Substitutions in a Minibinder Against a Methyltransferase Domain Protein

The target was a methyltransferase domain-containing protein from Pseudomonadota.

Target sequence: MGKGQEFLESIYALDGDGDVRPFYDGAAGDYDEILLAQVGYVSPTVCAHITARFVSDREAVLIDLGCGTGLAGEALTALGYKNIDGVDFSTRMLAVANTRNCYGKLSIADLNAGTGIPENSYAAAVSIGVFGQHVLPAALDEAIRIVEPGGILCFSINERAFDDLGFRDKIDALSAEGSATCLSLTREPYHVNEHIDGWVCVLRVGQALRGR

Starting minibinder sequence: MSILLVKLLPFLEYLQAFFEPMKNVNLSNIDENAEEIKEAIKKLVAEKISEVAKDMAKDLKKTLEEAIEKGEEISSSQKEIVKAITEAILEKQ

Backbone model:
């Protein structure tokens, strides 16, 4: 069994209520090689291009929620975005992300526990490959909170988890409430060498319902 | 690690997801495999090209053009692959 397939099986075997931080800390050294070379992980590039359709101002202040080793920050920088912050719960992942020299500020945060970031701090957020068994639909509320009204949240999730974990229902509820409007929901390649697709969702943050 | 290569590799991997001629192409050494890559790209048909793929191709074209204007050194293999992409995705429209 190759490292890529073994890595994906380890991720998908993780218990939804277990602490996954030790797993990602242990994986940080090999993460890029395994994902890029062995599993064909393309979601950072795909999401960066989709985000660019909705965030035309390359001076906009962005945040990469769950940045890992910084693949999304690298992809966004390649498209000309100049003001990107990142957060992740793993200090080892953040150490690797720092080596890419594409982030302004890198900080420890757990999206499940609240980031500590003031509301309405960013013009847009990306959260790529973060949502799933360990970052459930409720965490979208924190991502929305820190984005300015009228701003953009772009996130990806593997295809099976999207429906199985209730993300479709959450997106529908956010739209019905006026908390966020779904601007785009497309099925895109995710892990090419494993023939896994994902969903990429772009939400526009609505009026500050959290101020009601 | 040129900016062109940073953009080109993910695009080729993206094509491998849905385009059968690209599926088994070896991307580990673009220069050595350039002819195989170009021949696969020539088989693309416009009706099967996603909007994301078009966005990526436009950006690759712009990146190549800018690098040439600046006199940056770009392998002939990478130039030829990007030109094949441009022809297949943007010009066969």
């Amino acid at each position: 069994m190759g490292k890529g397939q073994e890595f994906l099986e380890s991720i998908y075997a993780l218990d939804g209520d277990g602490d996954v931080r030790p797993f990602y800390d242990g994986a940080a050294g090999d993460y890029d090689e395994i994902l890029l070379a062995q599993v064909g992980y393309v979601s950072p590039t795909v999401c960066a291009h989709i985000t660019a359709r909705f965030v035309s101002d390359r001076e906009a202040v962005l945040i990469d929620l769950g940045c890992g080793t910084g693949l999304a920050g690298e992809a966004l920088t390649a498209l000309g975005y100049k003001n990107i912050d990142g957060v992740d719960f793993s200090t080892r992942m953040l150490a690797v992300a720092n080596t890419r020299n594409c982030y302004g500020k890198l900080s420890i945060a757990d999206l499940n526990a609240g980031t500590g970031i003031p509301e309405n701090s960013y013009a847009a957020a990306v959260s790529i490959g973060v949502f799933g068994q360990h970052v459930l639909p409720a965490a979208l509320d924190e991502a929305i909170r820190i984005v300015e009204p009228g701003g953009i949240l772009c996130f990806s999730i593997n295809e099976r988890a999207f429906d199985d974990l209730g993300f479709r229902d959450k997106i529908d509820a956010l739209s019905a409430e006026g908390s966020a409007t779904c601007l785009s929901l497309t099925r895109e390649p995710y892990h090419v060498n494993e023939h896994i697709d994902g969903w990429v969702c772009v939400l526009r943050v609505g009026q500050a319902l959290r101020g009601r | 690690m040129s900016i062109l290569l940073v953009k080109l590799l993910p695009f080729l991997e993206y094509l491998q997801a849905f385009f059968e001629p690209m599926k088994n192409v070896n991307l580990s050494n673009i220069d050595e495999n350039a002819e195989e890559i170009k021949e696969a790209i020539k088989k693309l048909v416009a009706e099967k090209i996603s909007e994301v793929a078009k966005d990526m191709a436009k950006d690759l074209k712009k990146t190549l053009e800018e690098a040439i204007e600046k006199g940056e050194e770009i392998s002939s293999s990478q130039k030829e692959i990007v030109k094949a992409i441009t022809e297949a995705i943007l010009e066969k429209q």

All structures and changes in binding described here were predicted by computation, and none was measured.

The first mutant changed leucine 64 to tyrosine, and predicted affinity fell sharply. Leu64, in the binder's third helix, had made no lasting contact with the target, yet the mutant could not be placed reliably. Contacts did not explain this, although the larger ring may have disturbed the binder's own fold. The starting design remained the current lead.

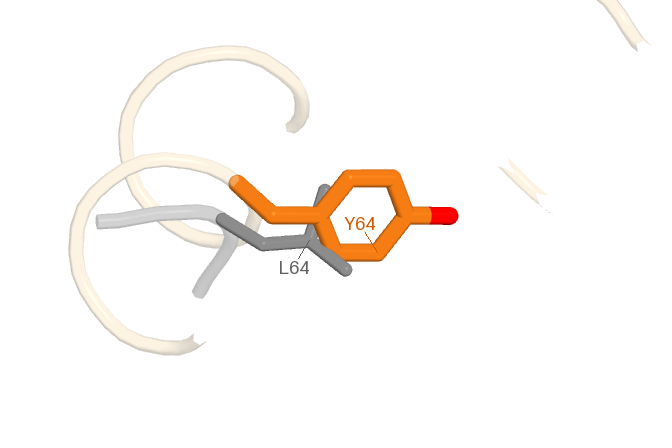
Leucine 64 to tyrosine, with the old side chain gray, the new one orange and no target residue (blue in the close-ups) near enough to draw. Only one of the repeated predictions is pictured each time, with dashes for its possible hydrogen bonds; the text follows the consensus of the predictions, so the two can differ.

Changing tyrosine 14 to proline together with valine 52 to leucine was predicted to be strongly deleterious. Tyr14, in the first helix, had rested against target Val46 and Pro189 and hydrogen-bonded to target Glu188. Val52, in the third helix, had touched target Val46 and Ile50. No dependable binding arrangement emerged. Proline lacks the ring and hydroxyl of tyrosine and disrupts helices, making it the likelier cause.

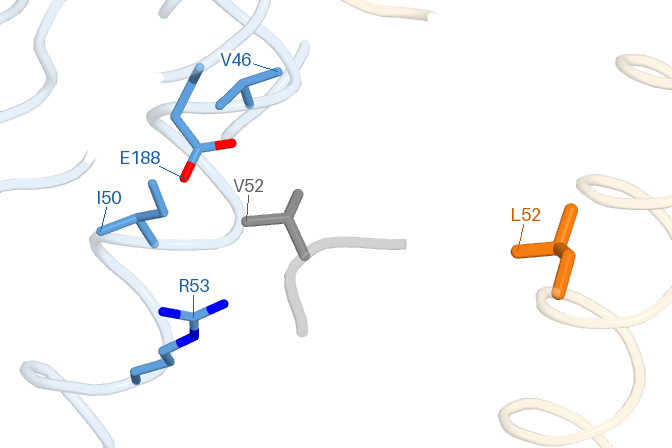
Valine 52 to leucine, overlaid on the earlier pose, with target Val46, Ile50, Arg53 and Glu188.

Predicted affinity was lower when proline 10 was changed to lysine, glutamine 16 to serine and glutamate 51 to histidine. In the first helix, Pro10 had sat against target Thr45, whereas lysine only grazed Thr45 and Glu74. Position 16 stayed marginal to target Val192, and His51, in the third helix, gained contact with target Arg53. The binder's Ile3 and Lys7 lost their packing against target Ala78, so a looser first helix may have outweighed that gain.

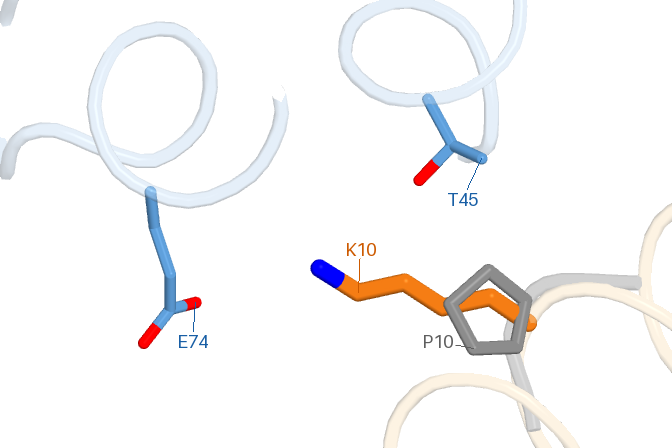
Proline 10 to lysine, with target Thr45 and Glu74.

A mutant combining tyrosine 14 to isoleucine with glutamate 51 to lysine was predicted to be severely damaging, and its position on the target was uncertain. Isoleucine could not supply the hydrogen bond to target Glu188, while lysine put a positive charge near target Arg53. Either could have contributed.

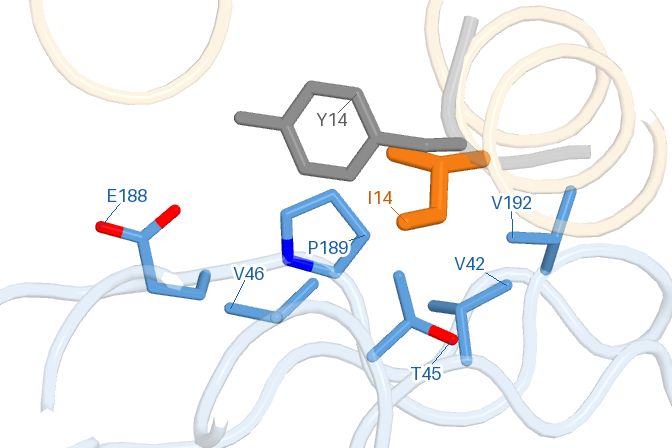
Tyrosine 14 to isoleucine, overlaid on the earlier pose, with target Val42, Thr45, Val46, Glu188, Pro189 and Val192.

The single substitution of alanine 17 to glycine was predicted to be beneficial. Ala17, in the first helix, had pressed against target Pro189 and Val192, which glycine only brushed. Reduced contact did not itself explain the gain, but removing the methyl group may have let the helix settle more comfortably. This mutant became the current lead.

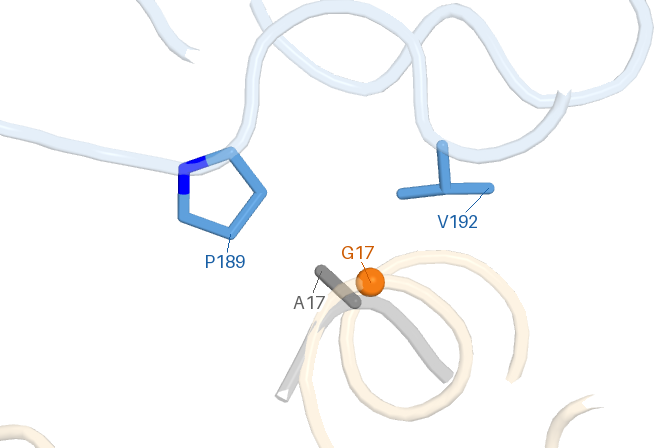
Alanine 17 to glycine, with target Pro189 and Val192.

With tyrosine 14 changed to lysine, glycine 17 to arginine and valine 52 to isoleucine, predicted affinity dropped steeply. The complex could not be modelled with confidence. Long, charged side chains had replaced both the aromatic ring and the small residue facing target Pro189, and probably suited that nonpolar surface poorly.

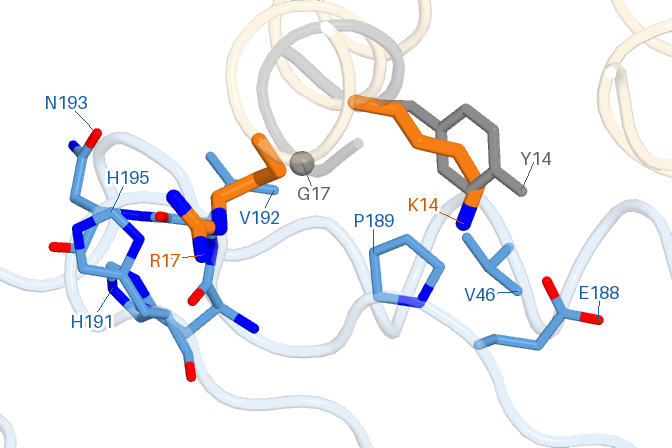
Tyrosine 14 to lysine and glycine 17 to arginine, overlaid on the earlier pose, with target Val46, Glu188, Pro189, His191, Val192, Asn193 and His195.

Changing phenylalanine 18 to arginine was predicted to be neutral. Phe18, in the first helix, had only skimmed target Pro189. Arginine lay against that proline, formed a salt bridge with target Glu188 and hydrogen-bonded to the backbone of target Arg187. However, the binder's Val52 lost contact with target Val46. That loss, or the cost of removing water from charged groups, may have offset the new bonds, and the substitution was not kept.

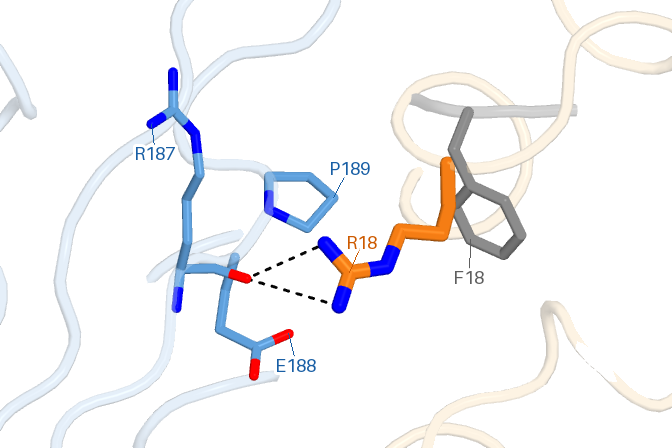
Phenylalanine 18 to arginine, with target Arg187, Glu188 and Pro189.

Predicted affinity rose for a mutant that changed glutamate 13 to leucine, phenylalanine 18 to lysine and valine 52 to threonine. Glu13, in the first helix, had hovered near a largely nonpolar patch of the target, and leucine now settled against Leu36 and Gly40 there. Lys18 made the same contacts that arginine had. Thr52 traded packing against target Val46 and Ile50 for a hydrogen bond to target Arg53. The binder's Pro10 and Gln16 also gained contact with target Leu36 and Val192, respectively, while its Ile3 left target Ala78. No substitution could be credited individually, and all three entered the current lead.

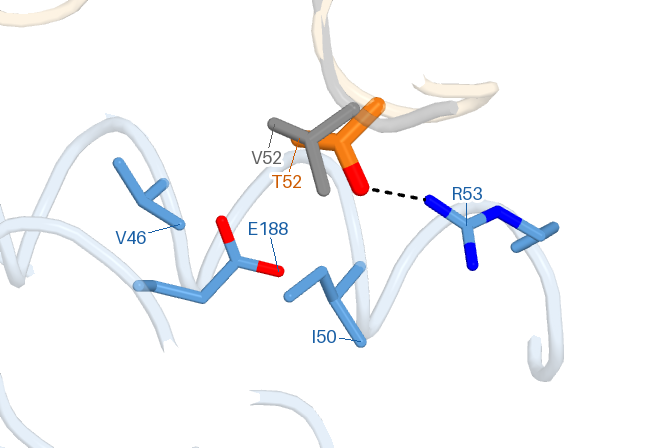
Valine 52 to threonine, with target Val46, Ile50, Arg53 and Glu188.

The substitution of glutamate 73 to lysine was predicted to be tolerated, with no appreciable change. Neither side chain in this binder loop engaged the target steadily, which probably explained why reversing the charge mattered so little. Glu73 was retained.

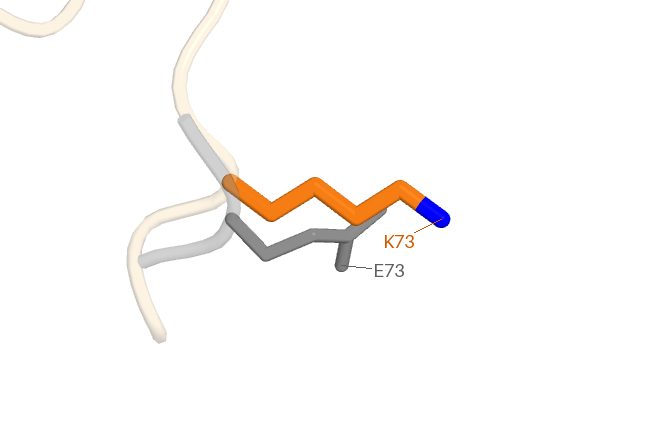
Glutamate 73 to lysine, with no target residue near enough to draw.

Changing glutamate 51 to tryptophan was predicted to be deleterious. Both residues lay against target Arg53, but the binder's neighboring Thr52 lost its hydrogen bond to that arginine. The bulky ring may have disturbed this bond, and it also removed a negative charge beside a positive target residue.

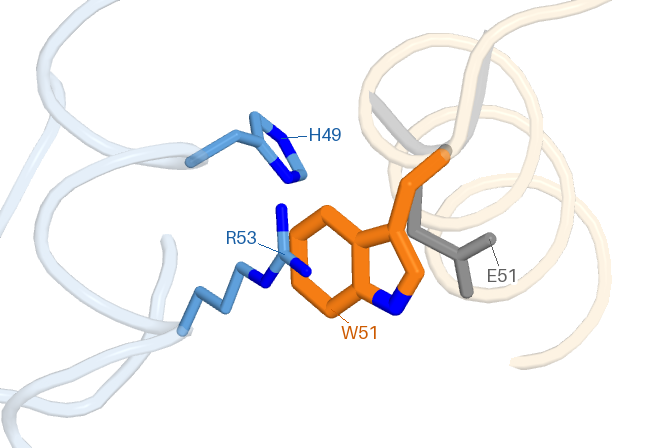
Glutamate 51 to tryptophan, with target His49 and Arg53.

Predicted affinity was much lower after lysine 18 was changed to arginine and methionine 56 to leucine. Arg18 kept the contacts with target Arg187 and Pro189 but lacked the salt bridge to target Glu188, which instead hydrogen-bonded to the binder's Thr52. Leu56, in the third helix, touched target His49 as methionine had, while the binder's Gln16 lost contact with target Val192. These modest changes did not fully explain so large a fall.

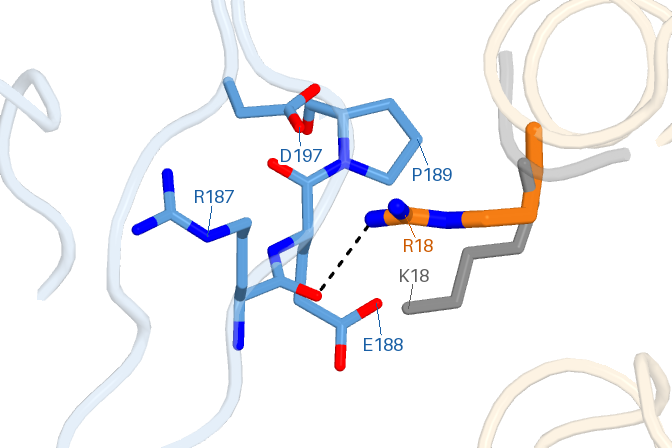
Lysine 18 to arginine, with target Arg187, Glu188, Pro189 and Asp197.

The combination of tyrosine 14 to threonine, glutamate 51 to aspartate and aspartate 55 to glutamate was predicted to be highly damaging. No trustworthy pose was obtained. The acidic exchanges preserved charge but altered reach toward target Arg53, with which Asp55 of the third helix had formed a salt bridge. Threonine was probably too short to span target Val46, Glu188 and Pro189 as tyrosine had.

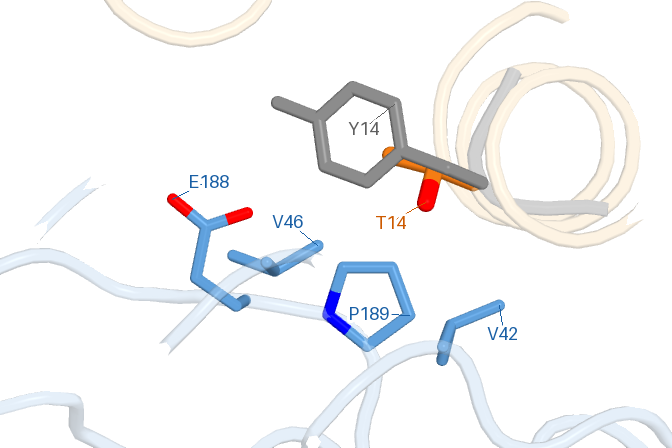
Tyrosine 14 to threonine, with target Val42, Val46, Glu188 and Pro189.

Changing proline 10 to valine and leucine 13 to phenylalanine was predicted to be advantageous. Val10 kept the contact with target Thr45 and exchanged target Leu36 for Val39 and Val42. Phe13 retained target Leu36 and Gly40 and extended to Val39, Val192 and Asn193. The binder shifted, releasing its Lys7 from target Ala78, bringing its Met1 against target Tyr31 and Leu35, and setting its Leu9 against target Val39. Fuller coverage of this nonpolar surface probably accounted for the gain, and the pair was carried into the current lead.

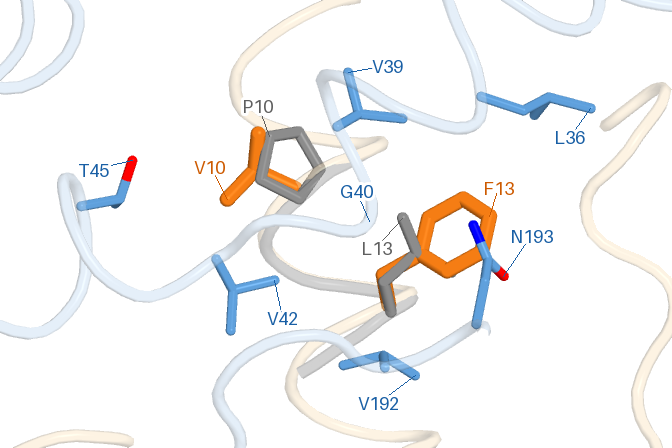
Leucine 13 to phenylalanine and proline 10 to valine, with the earlier binder overlaid on the new pose beside target Leu36, Val39, Gly40, Val42, Thr45, Val192 and Asn193.

Predicted affinity was essentially unchanged by serine 28 to threonine with aspartate 31 to glutamate, both in a binder loop. Thr28 preserved a hydrogen bond between its backbone and that of target Tyr31, and leaned on target Leu36 instead of Asp30. Binder position 31 remained out of steady contact, while the binder's Glu32 came near the like-charged target Asp30. A backbone bond needs no particular side chain, which may explain the tolerance. Neither substitution was adopted.

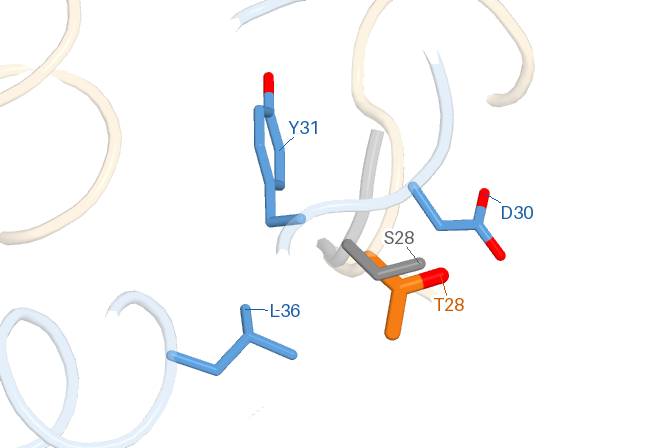
Serine 28 to threonine, with target Asp30, Tyr31 and Leu36.

When tyrosine 14 to isoleucine was paired with asparagine 29 to aspartate, predicted affinity fell markedly. Ile14 touched target Val42 and Pro189 but lost target Val46 and the hydrogen bond to Glu188. In the loop, Asp29 gave up the contact that asparagine had made with target Asp30, plausibly through charge repulsion. The binder also moved, separating its Met1 from target Tyr31 and Leu35, and its Phe13 from target Asn193.

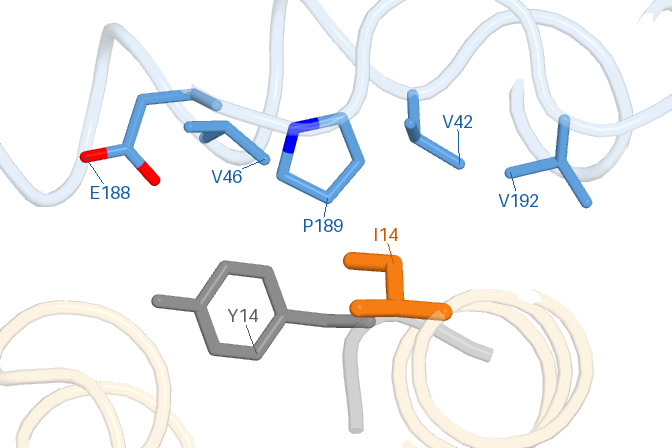
Tyrosine 14 to isoleucine, with target Val42, Val46, Glu188, Pro189 and Val192.

A mutant changing leucine 9 to isoleucine, phenylalanine 13 to leucine and methionine 56 to valine was predicted to be strongly deleterious. Ile9, in the first helix, lost target Tyr31 and Val39, Leu13 kept only target Gly40, and Val56 held target His49 but not Val46. As the pose shifted, the binder's Met1 and Val10 also lost contacts. Hydrophobicity alone seemed insufficient without the right shape and reach.

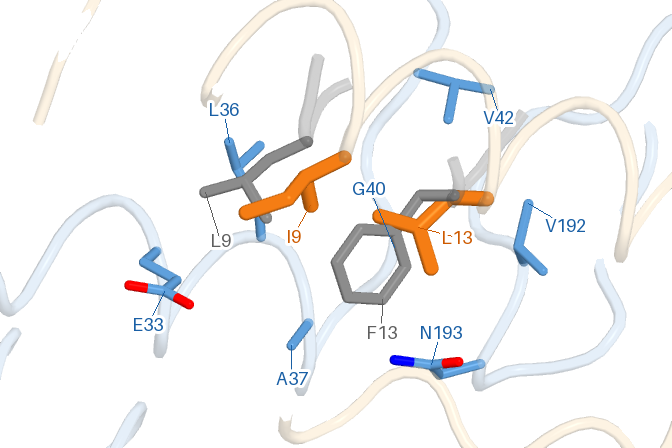
Phenylalanine 13 to leucine and leucine 9 to isoleucine, with target Glu33, Leu36, Ala37, Gly40, Val42, Val192 and Asn193.

Changing leucine 5 to valine, phenylalanine 13 to methionine and methionine 56 to alanine gave a far lower predicted affinity. Position 5, in the first helix, remained peripheral to target Tyr31. Met13 covered target Val39, Gly40 and Val192 but missed Leu36 and Asn193. Ala56 no longer reached target Val46, and the binder's Thr52 lost its bond to target Arg53. Thinner packing on both helices was the probable cause.

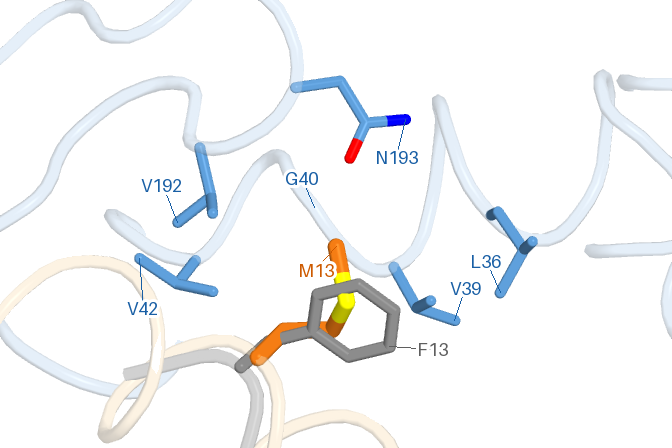
Phenylalanine 13 to methionine, with target Leu36, Val39, Gly40, Val42, Val192 and Asn193.

Together, valine 10 to lysine, isoleucine 30 to phenylalanine and aspartate 59 to methionine were predicted to be very damaging. Lys10 kept target Val39 but lost Val42 and Thr45, and Phe30, in the loop, lost the contact that isoleucine had made with target Tyr31. Met59, in the third helix, retained target His49 and added Leu79, but the binder's Phe13 slipped from target Asn193. The losses apparently outweighed the added contact.

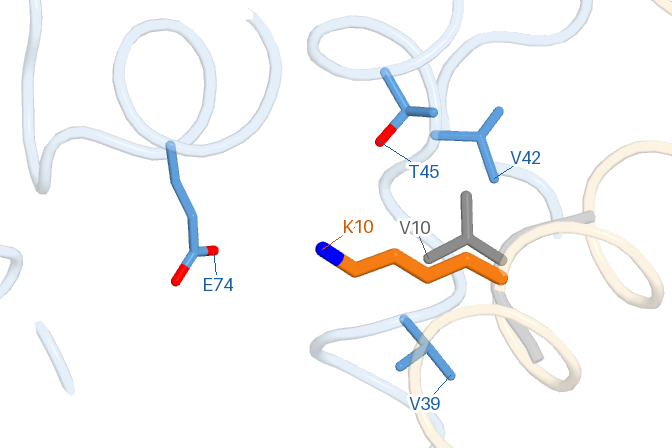
Valine 10 to lysine, with target Val39, Val42, Thr45 and Glu74.

The best design overall was therefore the lead that introduced Val10 and Phe13, which also carried Gly17, Lys18 and Thr52. Its interface was modelled with confidence, and its predicted affinity was far higher than that of the starting design.

Final sequence: MSILLVKLLVFLFYLQGKFEPMKNVNLSNIDENAEEIKEAIKKLVAEKISETAKDMAKDLKKTLEEAIEKGEEISSSQKEIVKAITEAILEKQ

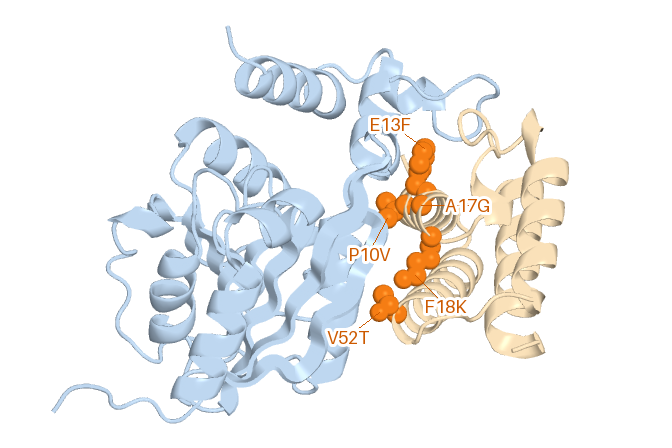
The final complex, with the target pale blue, the binder pale orange and side chains that differ from the start shown as orange spheres.

The predictions favored a binder whose first helix covered the target's nonpolar surface around Leu36, Val39, Val42 and Val192, using leucine at position 9, a compact valine at 10 and a broad aromatic ring at 13. Tyr14 appeared central, joining packing against target Val46 and Pro189 with a hydrogen bond to Glu188. Every mutant lacking it fared far worse, although each carried other substitutions. Glycine was preferred to alanine at 17, and lysine at 18 complemented target Glu188, though arginine there brought no gain by itself.

On the third helix, the favored design offered Thr52 and Asp55 as polar partners for target Arg53, a long methionine at 56 to reach target Val46 and His49, and Asp59 beside that histidine. The binder's Met1 and loop residues 28 to 30 held the edge around target Asp30 and Tyr31. The predictions argued against tryptophan at 51 and tyrosine at 64. With less certainty, because these substitutions came in combinations, they also disfavored lysine at 10, smaller side chains at 13, replacement of Met56 and an acidic residue at 29.